A minibinder for a Blastococcus oxidoreductase

The target is a nitroreductase family deazaflavin-dependent oxidoreductase from Blastococcus sp. TF02A-26: MAQYQQIDASLFGPDHVRRYRETDGEVGYLWNGVPILLLTTTGRKSGEPRTTPLIFTPHGSDFLVVASQGGAPTHPNWYLNLLERPDAEIQVKADRFPVRARTAGDDERTRLWDVVRGPWPNYDVYQERTDRVIPVVVLTPAGRTPRG

The starting binder has 66 residues: DDEFSEFLAELIQDYEEQLEVLDKLSSSEERKELAAILLEIHTKAIEEYMEENGIEYDDDFDFFPQ

This is the structural model for those sequences.
């Protein structure tokens, strides 16, 4: 039986983003025992940058993120933003660079689910909470962004 | 802003704890239905807090955990 890992929510949401940015991830990169990146998408309604801290799994040159939102019945806003505009930016510790997002297709999603549930077995529990097929998103570096 | 962060942390912790209770139900349909209701309740609580305190986030922003 997969063991559900209880979440310490003391570092969360906008506060998580702020502290991660201020410290280049010294605070916030390791969260509940797993690594976090900051994903910045373009808000599909506002046009403003929206930054979300996400668990990620490295996969070759790509970064895998999961649109689980704890098994909520609707997709998270960051995923909907990416469906509208797949060009985004990630920050991993001090490194910030552009990425291009895509949703893993059916067979690929099945394989990548096995990859992402290793570090975070709670993903299986999230999938059991909803009829929504939780997407796995592949973030591919899209070239170098000037520093600055 | 510290008050909003503290409110969110407490609310999300409560939400997570209640979801864990629901995970133990044997009926898959009941778990999913109740989980959706629980999300709606906690979403409304956040929206009410924001309205009362003049905090604005539109619906292209995310408050809930992974």
């Amino acid at each position: 039986m997969a063991q559900y890992q209880q979440i310490d929510a003391s570092l969360f949401g906008p506060d998580h983003v702020r502290r991660y940015r201020e410290t280049d991830g010294e605070v916030g990169y390791l969260w509940n025992g797993v690594p976090i990146l900051l994903l910045t998408t373009t808000g599909r309604k506002s046009g403003e940058p929206r930054t979300t801290p996400l668990i990620f799994t490295p996969h070759g040159s790509d970064f895998l993120v999961v649109a689980s939102q704890g098994g909520a019945p609707t997709h998270p806003n960051w995923y909907l933003n990416l469906l509208e505009r797949p060009d985004a930016e990630i920050q991993v510790k001090a490194d910030r660079f552009p990425v291009r997002a895509r949703t893993a297709g059916d067979d690929e999603r099945t394989r990548l689910w096995d990859v992402v549930r290793g570090p975070w077995p709670n993903y299986d529990v999230y999938q059991e909470r909803t009829d929504r097929v939780i997407p796995v998103v592949v973030l591919t570096p899209a070239g170098r962004t000037p520093r600055g | 802003d510290d008050e909003f962060s503290e409110f969110l942390a407490e609310l999300i912790q409560d939400y997570e704890e209640q979801l864990e209770v629901l995970d133990k139900l044997s009926s898959s349909e009941e778990r999913k239905e109740l989980a959706a209701i629980l999300l709606e309740i906690h979403t409304k609580a956040i929206e009410e807090y924001m309205e009362e305190n003049g905090i604005e986030y539109d619906d292209d922003f995310d408050f809930f955990p992974q």

The binder meets the site with two helices and a C-terminal tail. Helix 1 lies along target Y4, Q6 and F12 and reaches R129, while helix 2 touches target E128 to D131, A72 and P73. The acidic part of the tail sits by target K45, R50 and N77, and its tip reaches W31 and I55.

All structures and changes in binding described here are predictions, not measurements. Each mutant is made from, and compared with, the current lead, which at first is the starting binder.

1. F64→Y ranks about the same as the starting binder. The phenylalanine, in the tail, packs against target Q69, and the tyrosine also reaches target F12 and G70. There seems to be room for the hydroxyl, but the wider contact brings no clear gain, and the swap is not kept.

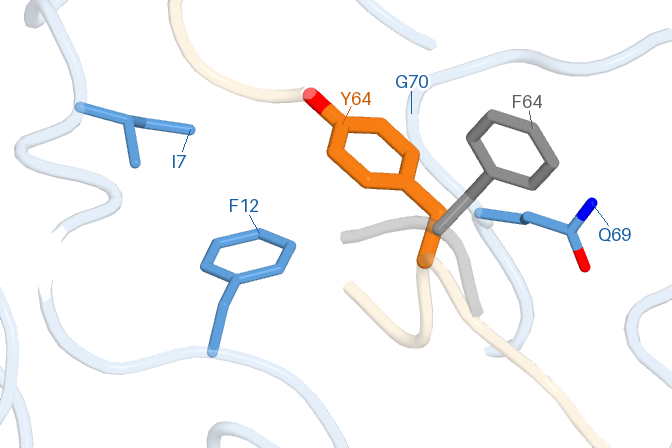
F64→Y near target F12, Q69 and G70, with the old side chain in gray, the new one in orange and target residues in blue. Each close-up shows one of several predicted models, with close polar atoms joined by dashes; the text follows the consensus of the predictions, so the two can differ.

2. L19→A/Q66→V leaves predicted binding essentially unchanged, so the lead stays. In helix 1, alanine gives up most of the leucine's packing against target R129. At the tail's tip, valine cannot make the glutamine's side-chain hydrogen bonds to the backbone of target P53 and I55, but it packs against W31 and Y126 and keeps the main-chain bonds. Nonpolar contact may offset what is lost.

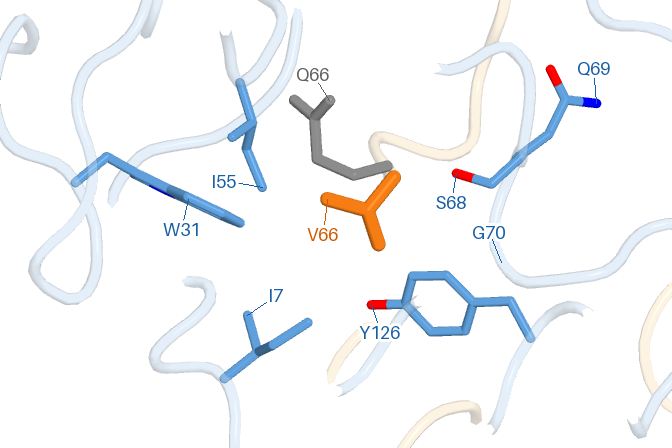
Q66→V among target W31, I55, S68, Q69, G70 and Y126.

3. R31→M/D62→Y ranks far worse and is discarded. Binder R31, in helix 2, forms a salt bridge with target E128, and binder D62 accepts hydrogen bonds from the backbone of target N77 and W78. Both swaps remove a charge suited to its partner, but the mutant cannot be placed reliably on the target, so its contacts are unknown.

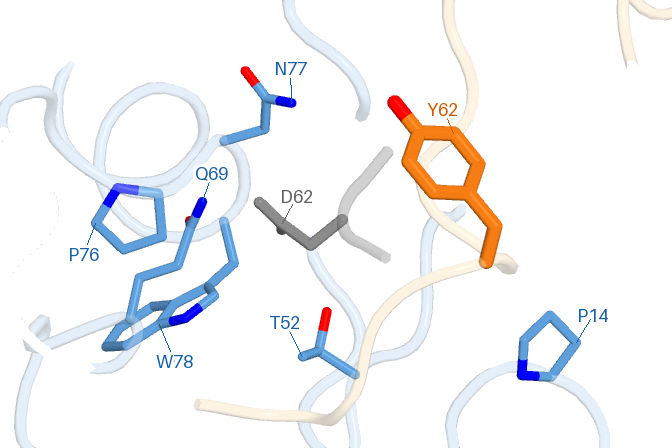
D62→Y, overlaid on the earlier design's pose, near target P76, N77 and W78.

4. With F61→Y/D62→E/F63→K, the modelled interface deteriorates, and the lead is unchanged. Tyrosine still packs on target P14, glutamate keeps the bonds to the target N77 and W78 backbone, and position 63 only grazes target F12 either way. Binder F64 loses its contact with target Q69, perhaps because the tail shifts, but the contacts do not clearly explain the decline.

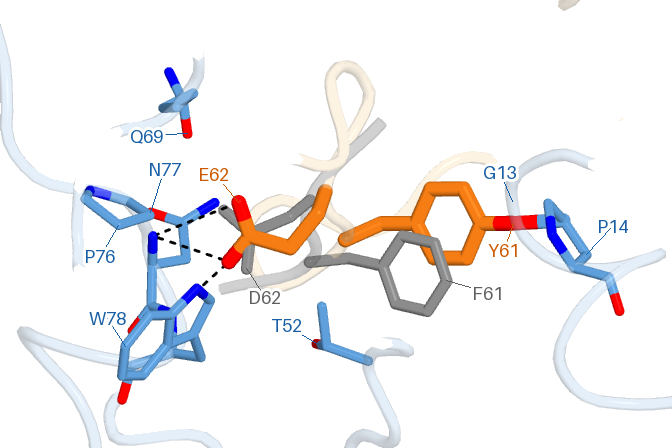
D62→E and F61→Y near target P14, T52, P76, N77 and W78.

5. F61→Q/F64→Y is predicted to bind better and becomes the current lead. Position 61 trades ring packing on target P14 for packing and a hydrogen bond with target R50, whose guanidinium is a good partner for an amide oxygen. Binder Y64 stays against target Q69. Since F64→Y alone was neutral, the gain probably comes from the glutamine, by itself or together with the tyrosine.

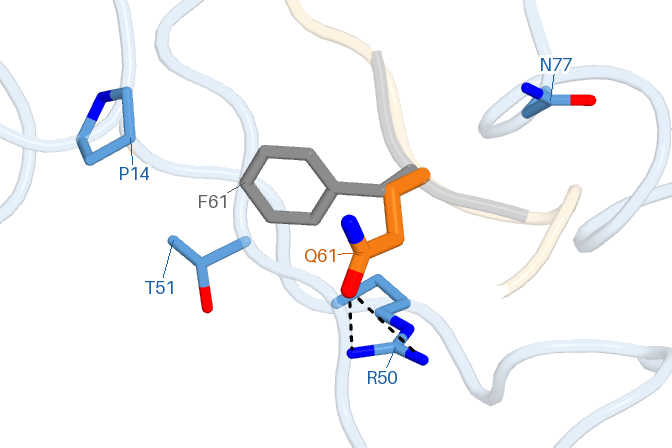
F61→Q near target P14, R50, T51 and N77.

6. D23→Y is expected to be a weaker binder and is dropped. The aspartate, in helix 1, forms a salt bridge with target R129. Tyrosine packs on that arginine and hydrogen-bonds to its backbone, while binder E16 loses its bond to target Y4. The new contacts apparently do not make up for the lost charge pair.

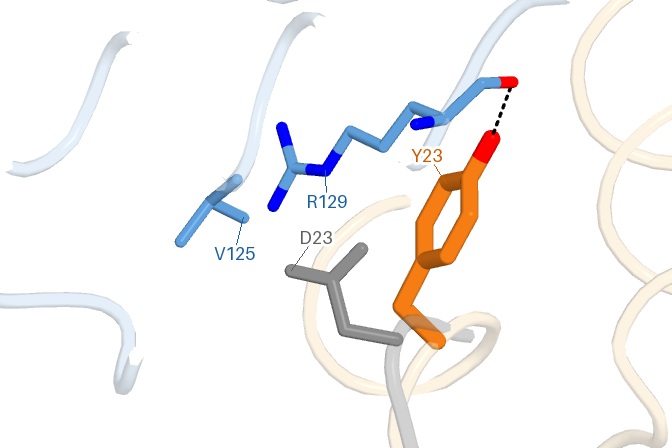
D23→Y beside target V125 and R129.

7. R31→S ranks worse, leaving the lead in place. In this lead the arginine only brushes target E128, and serine makes no lasting contact with the target. So small a change hardly explains the result, though a positive charge can attract a nearby carboxylate without a close salt bridge.

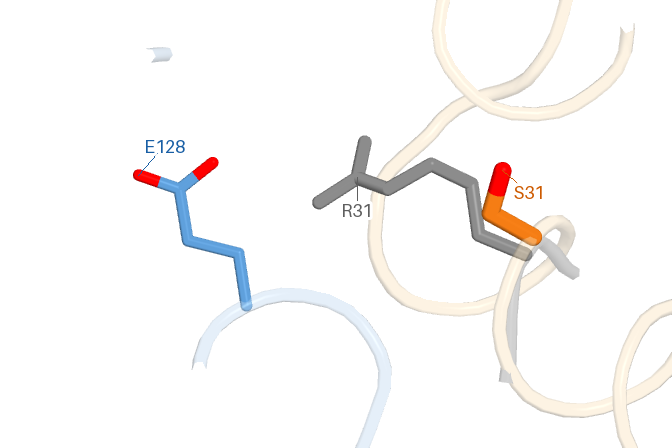
R31→S near target E128.

8. E20→Q/Q61→V/Q66→V makes no clear difference to the ranking and is not kept. Binder Q20 preserves the packing on target Y4 and the hydrogen bond to target Q6, so these contacts do not seem to need a charge. Binder V61 loses target R50, while V66 exchanges side-chain hydrogen bonds for packing among target W31, I55 and Y126. A loss at one position may mask a gain at another.

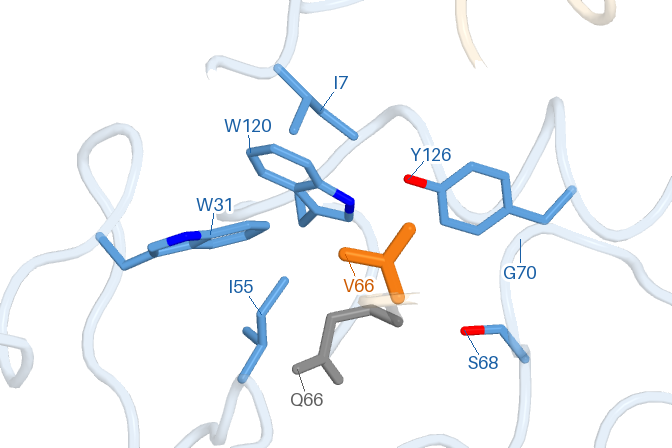
Q66→V among target W31, I55, S68, W120 and Y126.

9. The modelled interface improves with L39→F, which joins the lead. The leucine, in helix 2, rests on target A72 and P73, and phenylalanine keeps both contacts while extending to target Q69. Aromatic rings pack well against proline, and the broader side chain probably covers this patch more fully. As the only swap, it can take the credit.

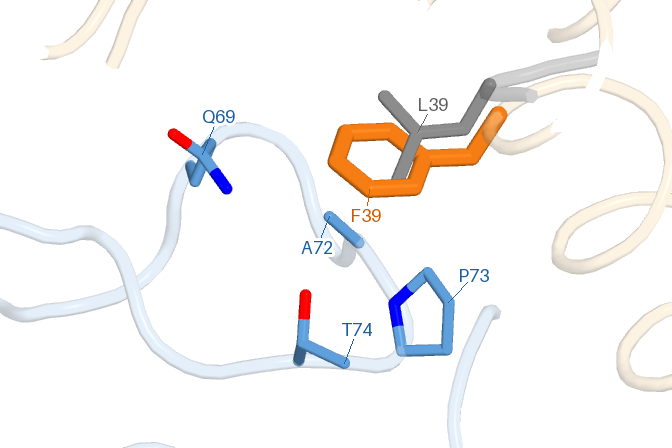
L39→F against target Q69, A72, P73 and T74.

10. E16→A/L19→A/R31→M is predicted to bind far worse and is set aside. The alanines remove a hydrogen bond to target Y4 and most of the packing on target R129, and methionine loses the arginine's light touch on target E128. L19→A was tolerated in mutant 2, which casts suspicion on the other swaps, although the losses may compound.

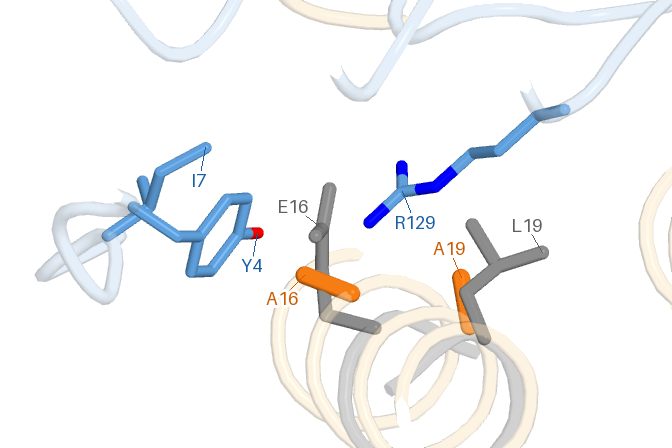
L19→A and E16→A near target Y4, I7 and R129.

11. D58→Q/D60→H/D62→H ranks far below the lead and is not kept. Binder D58 and D60 both form salt bridges with target R50, and D60 also hydrogen-bonds to the backbone of target R44, K45 and S46. Their replacements make no sustained contact, and binder H62 moves from target N77 and W78 to G13, T51 and T52. Removing so much negative charge appears to unseat the tail from this basic patch.

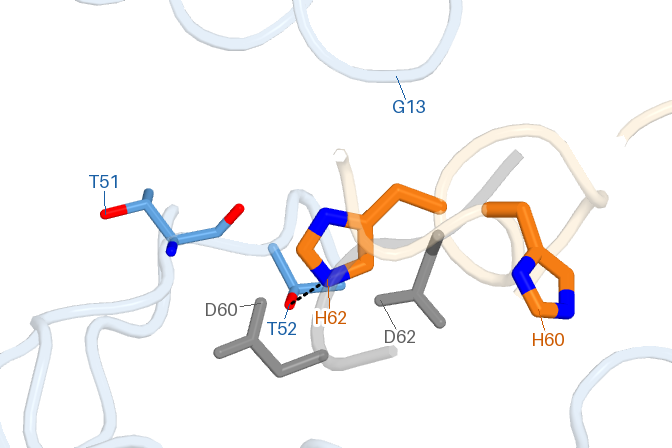
D60→H and D62→H near target G13, T51 and T52, with the old binder overlaid on the new pose.

12. E20→D/D60→G/F63→L is expected to be a much weaker binder, so the lead stands. The shorter acid at 20 scarcely reaches target Y4 and Q6. Glycine gives up the whole network around target R44 to S46, and neighbouring binder D58 loses its salt bridge to target R50. Binder L63 gains a main-chain bond to target Q69. The missing carboxylate at 60 is a likely cause, though it is not tested alone.

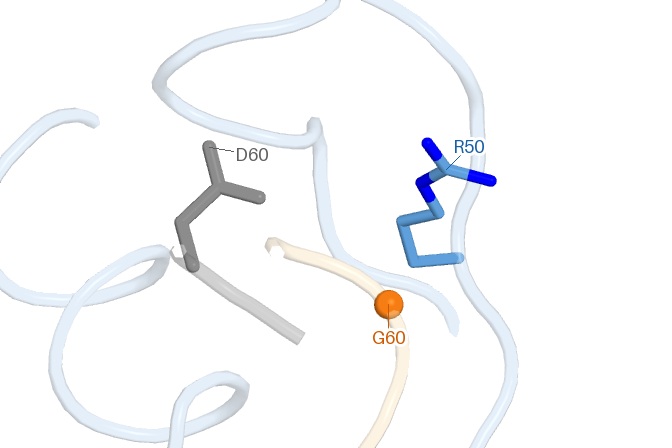
D60→G near target R50, with the old binder overlaid on the new pose.

13. E17→A/D60→E/Q66→V ranks better, and all three swaps pass into the current lead. Position 17, in helix 1, has no stable target contact before or after. Glutamate at 60 keeps the aspartate's hydrogen bonds and salt bridge, and adds packing on target S46 and R50. Binder V66 again sheds side-chain hydrogen bonds and nestles among target W31, I55, W120 and Y126. Both fits are plausible, but neither is isolated, and the earlier mutants carrying V66 were neutral.

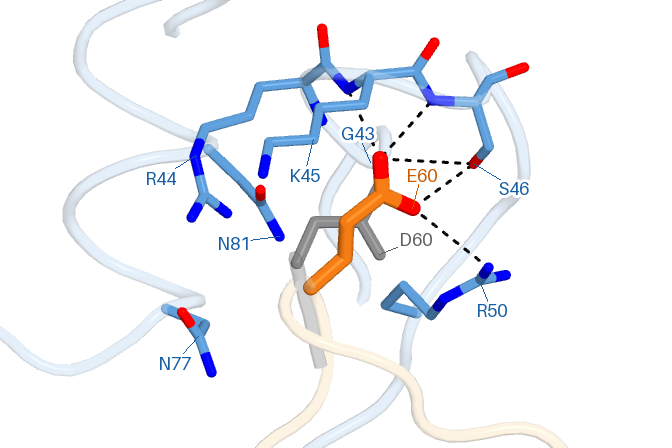
D60→E among target G43, R44, K45, S46, R50 and N81.

14. The modelled interface deteriorates sharply with L8→F/F39→Q, and neither swap is kept. Position 8, in helix 1, packs on target F12 with either side chain. Glutamine at 39 still touches target A72 and P73 but no longer Q69. A polar amide probably covers this patch poorly, consistent with mutant 9, though the larger residue at 8 may share the blame.

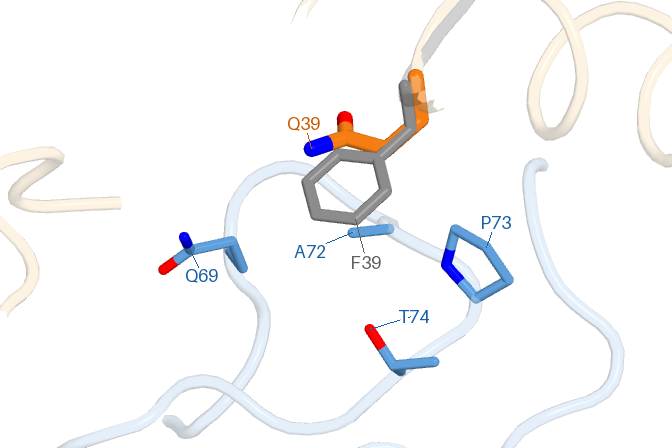
F39→Q beside target Q69, A72, P73 and T74.

15. L8→M/A35→Y/Y64→L is predicted to bind much worse and is discarded. Binder M8 loses target F12, and binder L64 makes only glancing contact where the tyrosine packed on target F12, Q69 and G70. Position 35, in helix 2, still touches target R129, but binder R31 loses the salt bridge it makes with target E128 in this lead. Uncovering target F12 from two sides may be costly, as may the bulk at 35.

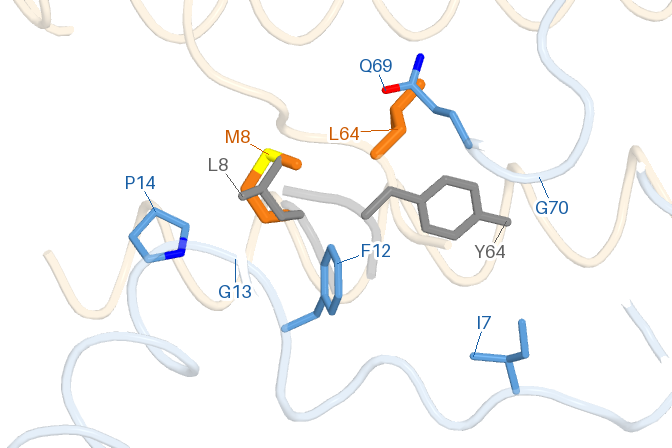
Y64→L and L8→M around target F12, P14, Q69 and G70.

16. A9→V/Q61→M ranks worse, and the lead holds. In helix 1, binder A9 packs on the target's own A9, which valine only skims. Methionine at 61 still lies against target R50 but cannot make the hydrogen bonds that glutamine now forms with target T51 and T52. Their loss may matter, but valine at 61 was tolerated in mutant 8, so the swap at 9 could be responsible.

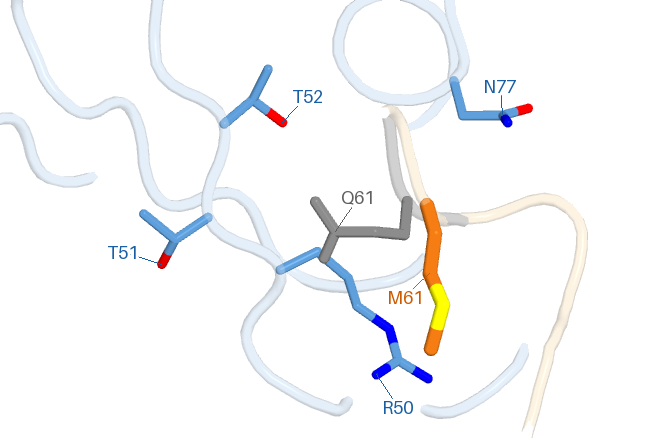
Q61→M near target R50, T51, T52 and N77.

17. Predicted binding holds steady with A9→R/K32→H, which is not adopted. The arginine spreads across target A9, S10 and F12. In helix 2, histidine replaces the lysine's salt bridge to target D131 with hydrogen bonds to D131 and the E128 backbone, and still packs along R129 to D131. Hydrogen bonding may be an adequate substitute for the charge here.

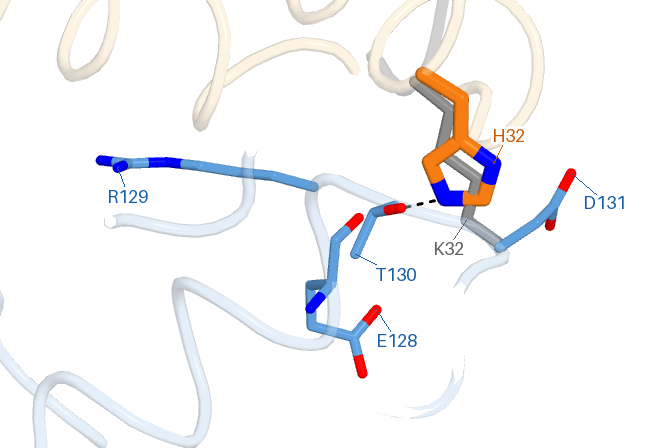
K32→H beside target E128, R129, T130 and D131.

18. R31→K ranks level with the lead and does not replace it. Lysine keeps the salt bridge with target E128. Set beside the decline with serine and the poor results of both methionine mutants, this suggests that positive charge matters more than the side chain's exact shape.

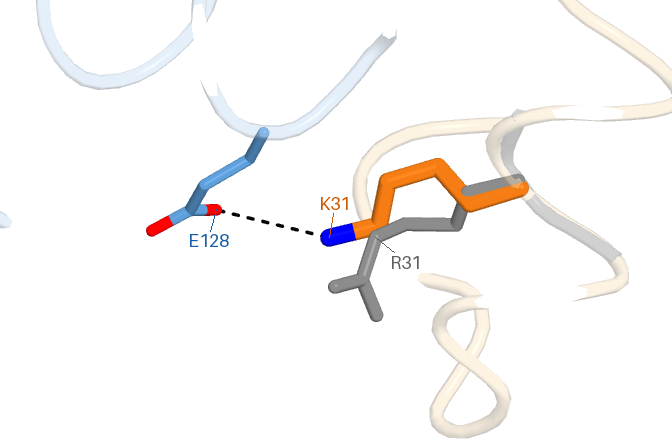
R31→K near target E128.

The best design is mutant 13, which carries E17→A/L39→F/D60→E/F61→Q/F64→Y/Q66→V. It ranks far better than the starting binder, and its interface is predicted with confidence.

Its sequence is: DDEFSEFLAELIQDYEAQLEVLDKLSSSEERKELAAILFEIHTKAIEEYMEENGIEYDDEQDFYPV

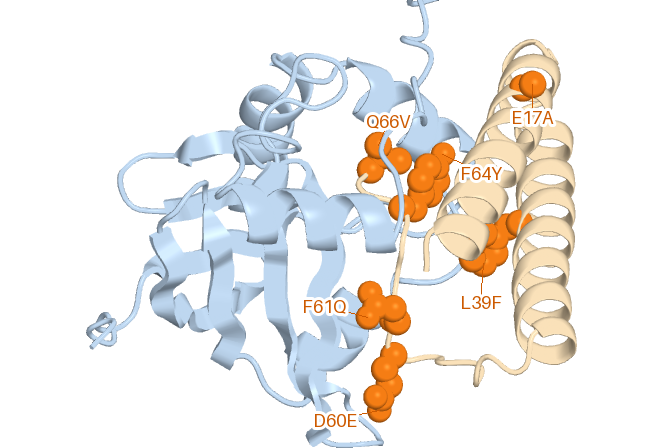
The final complex, with the target in pale blue, the binder in pale orange and the side chains that differ from the start as orange spheres.

For this target, the predictions favor an acidic tail. A carboxylate at binder position 60, supported by D58 and D59, engages the target's R44 to S46 loop and R50, while binder D62 holds the backbone of target N77 and W78. Glutamine suits position 61, though it may not be essential. Mutants that strip these acids fare very poorly, with the caveat that each carries several swaps.

The predictions also favor aromatic residues at binder 39, over target Q69, A72 and P73, and at 64, near target F12 and Q69. Leucine at binder 8 packs on target F12, and either valine or glutamine serves at 66. Along the helices, the favored pattern is an acid at binder 23 for target R129, arginine or lysine at 31 for target E128, and long polar side chains at 16 and 20 for target Y4 and Q6. The single swaps argue most directly against removing the charge at 23 or 31. The combined swaps also caution against shortening 16 or 20, putting a polar residue at 39, or giving up the ring at 64.